How does a nanobody grip a surface where aromatic rings sit among charged loops? Its side chains must cover greasy patches while leaving the nearby polar groups with partners or access to water. That is the problem posed by this site on a DUF995 domain-containing protein from Burkholderiaceae.

Target sequence: MIGVLLLAGAALAQTSPANKPIESTHRAGPNGLEGWIESYPFEDGQSYPTTLVIAQGRYVIRRIKGDPFVWRWMFWENGKQVAYQTGSLHFNLWCVLVDIPSGRELAHHDCYRELADDAPAWVKSLQDAR

Starting nanobody: QVQLVESGGGLVQPGGSLRLSCVASGFTSNDYLMNWFRQAPGKEREFVAGVRGVTGITYYADSVKGRFTVSRDDAKNTVYLQMNSLKPEDTGVYYCKRFDFTLLRVLWGQGTQVTVSS

In silico complex, binder last:
């Protein structure tokens, strides 16, 4: 399992690339939180979603880099946590749960296949988030 | 400066084997996805198999699991697709595609034809 600091992206938040990313619509969360996806333009003329950004007030508090992409995401537990899907377009899709205040990974779950009936609630909710 | 070149396609009977190569030149990092796609006439291009450069983890479409294997020779900057137990349904043009996250580039090779026919 990759360490929490790597998933939290603290070091990466200090090294913005020269090209400006395209931001998804910002989604409001509880307690003044908001989140959005940063997609970076590639030379093929398309942008690919690589980073989930969580902010509170006017300050970015988490930058979560996908492995290699970030797809669906949602706030969980009244904004104490964020859940997201990471992986490629075609294979290796993981659902990951992160504690927002600490940046620590709390859980992960294989999300490539159809979920079992006893899958955790946060996983099932994430698959419906869009 | 950067280039992907596929090779190794051909005509083979059902049950036969082929090994495709994708040679990547001009790249300097392992932060990539390298995927094989195929396209049959009149069909959309479909994912076949791939590898994540940083981890070496390989992945396969359900239709090829157990028959196809991705491998690498990093010294030659080459990704291989070993195709065994070939079926007529495997016929198509095979392309390698690279997402390079250091260069922020997506490249396709020109393709190599695979024909599985009696």
């Amino acid at each position: 399992m990759i360490g929490v600091l790597l998933l939290a992206g603290a070091a990466l938040a200090q090294t913005s690339p020269a090209n400006k990313p395209i931001e998804s619509t910002h989604r409001a969360g509880p307690n003044g939180l908001e989140g959005w996806i940063e997609s970076y333009p590639f030379e093929d003329g398309q942008s690919y979603p690589t980073t989930l950004v969580i902010a509170q007030g006017r300050y970015v508090i988490r930058r979560i880099k996908g492995d290699p992409f970030v797809w669906r995401w949602m706030f969980w537990e009244n904004g104490k946590q964020v859940a997201y899907q990471t992986g490629s377009l075609h294979f290796n899709l993981w659902c990951v749960l992160v504690d927002i205040p600490s940046g620590r990974e709390l859980a992960h779950h294989d999300c490539y296949r159809e979920l079992a009936d006893d899958a955790p609630a946060w996983v099932k909710s994430l698959q419906d988030a869009r | 400066q950067v280039q992907l070149v596929e090779s190794g396609g051909g005509l083979v009977q059902p049950g036969g084997s082929l090994r495709l190569s994708c040679v990547a030149s001009g790249f300097t990092s392992n932060d990539y996805l390298m995927n094989w796609f195929r396209q049959a006439p009149g069909k959309e291009r479909e994912f076949v198999a791939g590898v994540r450069g940083v981890t070496g983890i390989t992945y396969y479409a359900d239709s090829v699991k157990g028959r196809f294997t991705v491998s690498r020779d990093d010294a030659k900057n080459t990704v291989y697709l070993q195709m065994n137990s070939l079926k007529p349904e495997d016929t198509g043009v095979y392309y390698c595609k690279r997402f390079d996250f250091t260069l922020l580039r997506v490249l396709w090779g020109q393709g190599t034809q695979v024909t599985v026919s009696s």

The structures and outcomes here all come from computation, and no affinity was measured. Residues are numbered sequentially along each chain, without an antibody numbering scheme. Every swap is in the binder, and each design is compared with the parent, the best design so far.

Q: The binder's Y59, in CDR2, rests against target F91 and N92. What does Y59H do?

A: Predicted binding is about the same, so the parent stays. The smaller histidine keeps F91 but loses N92, suggesting that this N92 contact matters little here.

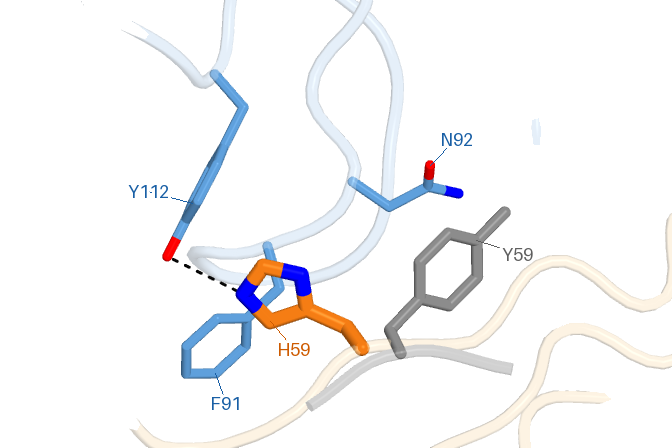
Y59H beside target F91, N92 and Y112, with the old side chain gray, the new one orange and target residues blue. The close-ups each come from a single predicted structure, whose polar contacts are dashed; a bond that most other predictions lack is treated as absent in the text.

Q: D100, in CDR3, only grazes target F42. What happens with D100A?

A: The prediction hardly moves, and the swap is not kept. Alanine grazes F42 too, so the acid seems to contribute little.

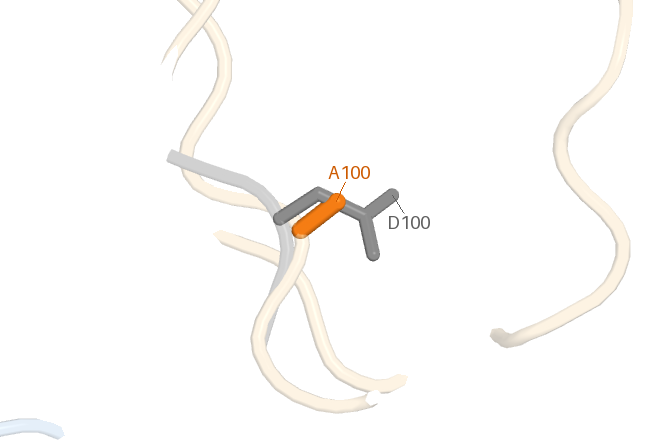
D100A, with no target residue near enough to be drawn.

Q: R52, in CDR2, forms a salt bridge with target D67 and leans on P68, while V106, in CDR3, lies against target F42, D44 and Y48. How do R52Y and V106H fare together?

A: The design comes out far behind in the prediction. No reliable binding arrangement emerges, so contacts cannot explain the result or assign it to either swap.

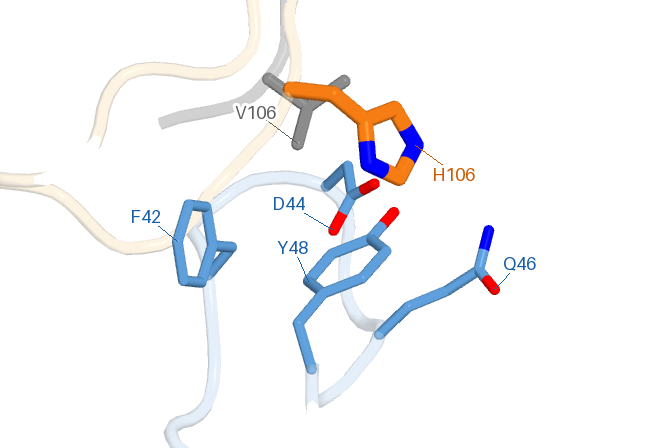
V106H laid onto the parent's pose, near target F42, D44 and Y48.

Q: F99, in CDR3, touches target Y48 and F69. What if F99M accompanies V106H, at the position beside target F42, D44 and Y48?

A: This design is predicted to bind better and becomes the parent. M99 reaches F42 as well as Y48 and F69. H106 lies against F42 and Y48 and hydrogen-bonds to D44, Y48 and the backbone of E43. The binder shifts, gaining a salt bridge from its D31 to target K65 and losing one from its R105 to target E43. Flexible methionine may fit well among the rings while histidine satisfies their polar rim, but the credit is shared.

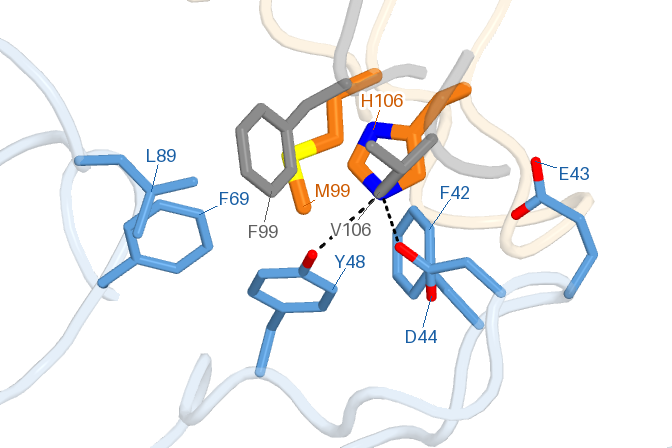
F99M and V106H among target F42, E43, D44, Y48 and F69.

Q: D31, in CDR1, now pairs with target K65. L104, in CDR3, touches target N19, Y40 and F42 and bonds backbone to backbone with E43. What follows from D31K with L104N?

A: Computed binding goes down sharply. K31 finds no lasting partner, and N104 keeps F42 and the backbone bond but loses N19 and Y40. The binder shifts, and its D62 loses a salt bridge to target R113. Placing lysine near lysine and making a greasy contact polar could both hurt.

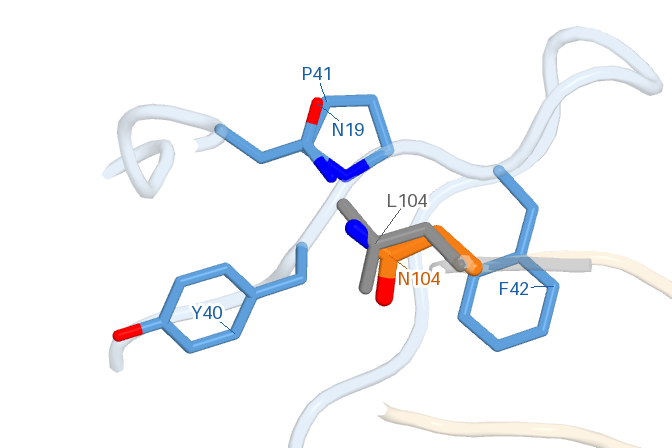
L104N near target N19, Y40, P41 and F42.

Q: L33, in CDR1, touches target P68. R52 lies on target D67 and P68, pairing with D67 but sitting near the like-charged K65. What about L33I with R52I?

A: The pair comes out behind in the prediction. I33 adds F69, and I52 still touches D67 and P68, but the salt bridge is gone and the binder's F101 slips off P68. Losing a polar partner for this charged loop may outweigh the added packing, though either swap could be responsible.

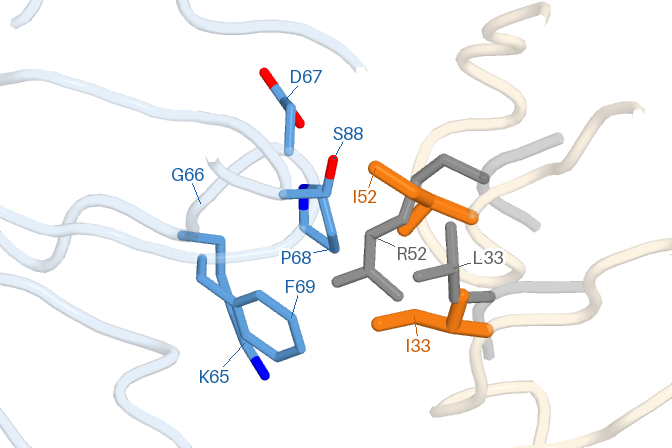
L33I and R52I near target K65, D67, P68 and F69.

Q: F101, in CDR3, nestles against target F42, T50, P68 and F69. How does F101L fare with R52W, which replaces the arginine paired with target D67?

A: The design is predicted to bind much worse, and the model cannot place it with confidence. Tryptophan may be too bulky, or leucine too small to replace the ring, but there are no contacts to decide between them.

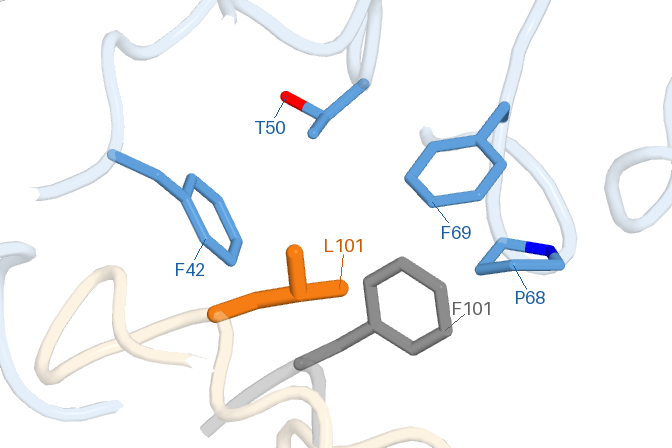
F101L beside target F42, T50, P68 and F69.

Q: What does L104D do alone, replacing the leucine that covers target N19, Y40 and F42?

A: Computed binding falls steeply, leaving no dependable pose. A single swap is responsible this time. An acid is probably costly to bury against aromatic rings, especially with target E43 nearby.

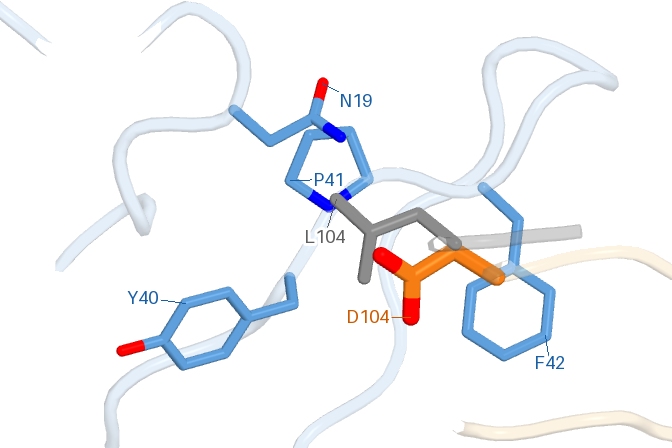
L104D near target N19, Y40, P41 and F42.

Q: With L33 on target P68 and D100 just brushing target F42, what comes of L33I plus D100Q?

A: Predicted binding is worse. I33 again adds F69, while Q100 scarcely meets the target, so the contacts do not explain the drop. Both designs with L33I trail the parent, which casts suspicion on that swap without isolating it.

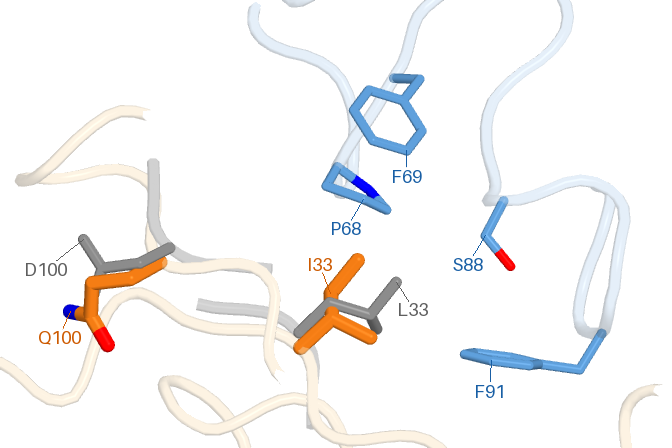
L33I and D100Q, with target P68, F69, S88 and F91.

Q: R52 still pairs with target D67 close to target K65, and Y59 now touches only target N92. What do R52Y and Y59F do together?

A: They come out ahead in the prediction, and both pass into the new parent. Y52 stays on D67 and P68 and hydrogen-bonds to K65. F59 spreads across P68, G87, S88 and N92, and the binder's T55 settles against D67. Tyrosine plausibly replaces a repulsion with a bond, while phenylalanine may pack more freely without a hydroxyl. R52Y also appeared in a design that fell far behind, so its effect seems to depend on the surrounding residues.

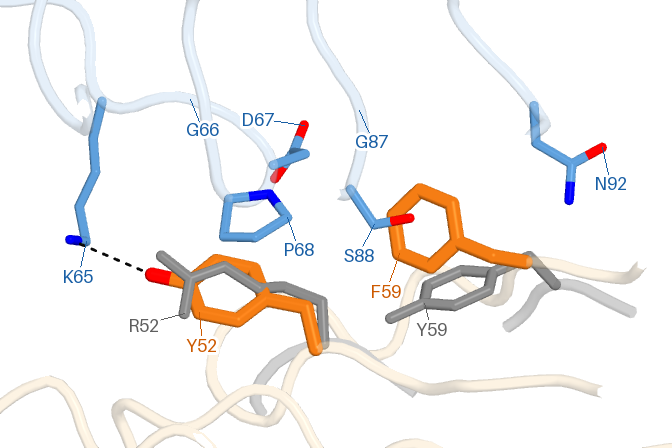
R52Y and Y59F near target K65, D67, P68, G87, S88 and N92.

Q: Y52 bonds to target K65, and L104 now lies along target P17 to N19 and Y40 to F42. What is the effect of Y52F with L104I?

A: Computed binding drops a long way, and no trustworthy pose is found. Phenylalanine lacks the hydroxyl that could bond to K65, and isoleucine branches closer to the backbone than leucine. Either change might matter.

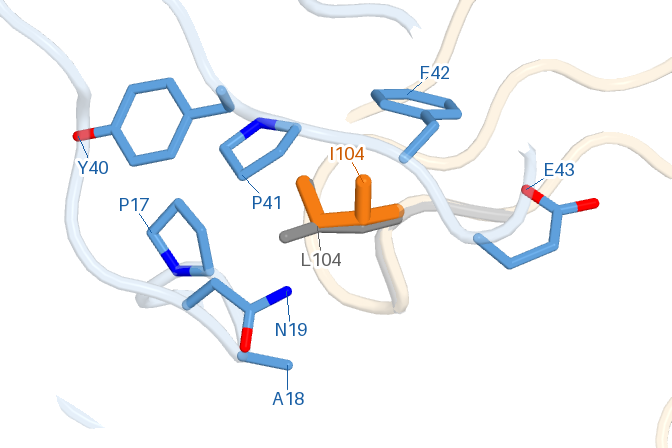
L104I laid onto the parent's pose, near target P17 to N19 and Y40 to E43.

Q: I57, in CDR2, rests against target D67. What does I57R do?

A: Computed binding goes up, making this the parent. R57 forms a salt bridge with D67 and also lies against target W94. Arginine probably suits the spot because it can both pair with an acid and pack on a ring, giving D67 the charged partner it lost with R52Y.

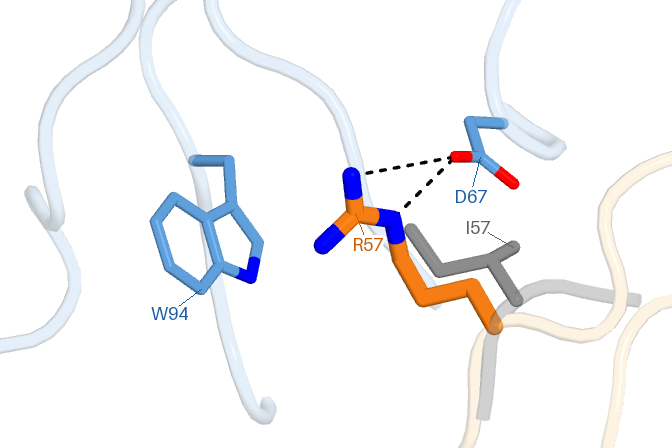
I57R beside target D67 and W94.

Q: T55, in CDR2, both touches and hydrogen-bonds to target D67, while R105, in CDR3, only skims target F42 and E43. How do T55N and R105Y fare?

A: The design lands far behind in the prediction. N55 keeps the hydrogen bond but loses the packing, and Y105 leans on E43. Threonine's fit or the positive charge near E43 may be missed, but these modest changes do not account for so large a drop.

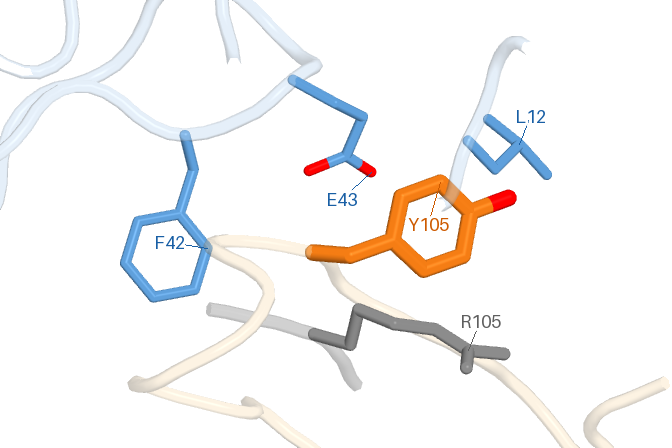
R105Y near target L12, F42 and E43.

Q: Y52 touches target K65, D67 and P68, and L104 sits on target Y40 and F42. What happens with Y52R and L104M?

A: The result is predicted to bind far worse. R52 regains the D67 salt bridge and bonds to the backbone of G66, but the K65 bond is lost. M104 extends to P17 and N19. Meanwhile the binder's F59 leaves target P68 and S88, and its L33 leaves target F69. Arginines at both 52 and 57 may crowd the loop, although methionine could share the blame.

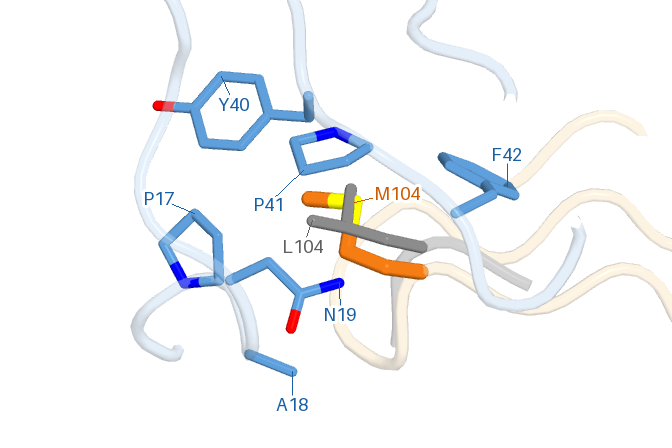
L104M near target P17, N19, Y40 and F42, with the parent laid onto the new pose.

Q: R105 makes only glancing contact with target F42 and E43. What does R105K do?

A: Computed binding is essentially unchanged, and the parent stays. K105 rests against E43 and keeps the positive charge, which may be enough at this peripheral position.

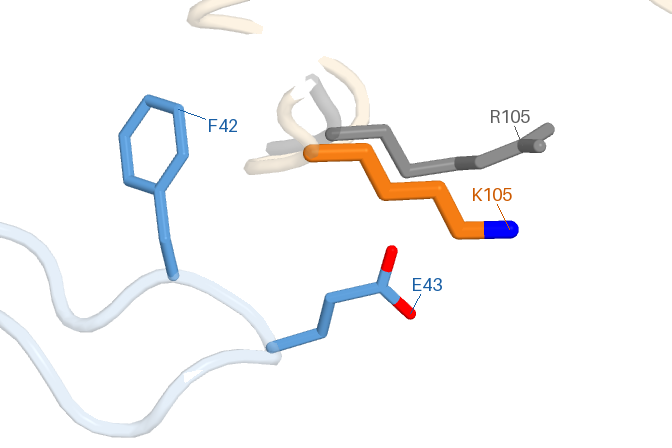
R105K beside target F42 and E43.

The best design overall carries R52Y, I57R, Y59F, F99M and V106H. It comes out far ahead of the start in the prediction, with a confidently modelled interface.

Final nanobody: QVQLVESGGGLVQPGGSLRLSCVASGFTSNDYLMNWFRQAPGKEREFVAGVYGVTGRTFYADSVKGRFTVSRDDAKNTVYLQMNSLKPEDTGVYYCKRMDFTLLRHLWGQGTQVTVSS

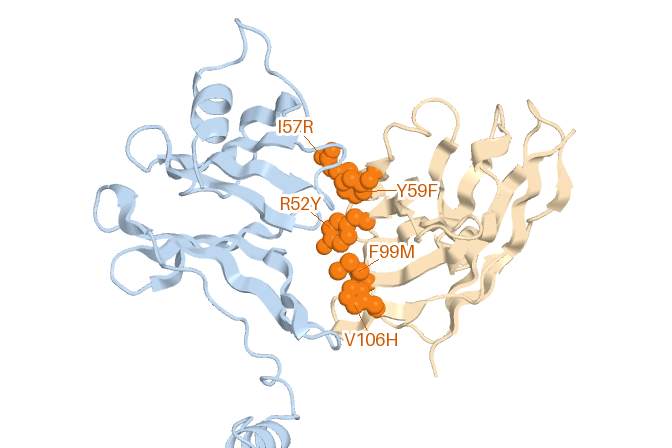
The final complex, with the target pale blue, the binder pale orange and side chains that differ from the start as orange spheres.

What does this target want from a binder? Against its aromatic patch of Y40, F42, Y48 and F69, the predictions favor hydrophobic CDR3 side chains, namely M99, F101 and L104, with H106 bonding to the polar rim. Every design that replaced L104 fell far behind, although only L104D was tested alone.

Around target K65, D67 and P68, the predictions favor packing combined with matched polar groups. The binder's D31 and Y52 meet the lysine, its T55 and R57 meet the aspartate, and its L33 and F59 cover the proline. In the framework, F47 rests on target F91 and D62 pairs with target R113.

The predictions tolerate alanine at binder position 100 and lysine at 105. They argue against an acid at 104 and, less directly, against lysine at 31, isoleucine at 33, or giving up the tyrosine at 52 once its neighbours are in place. Extra contacts alone do not ensure better predicted binding, so each swap is best judged together with the residues around it.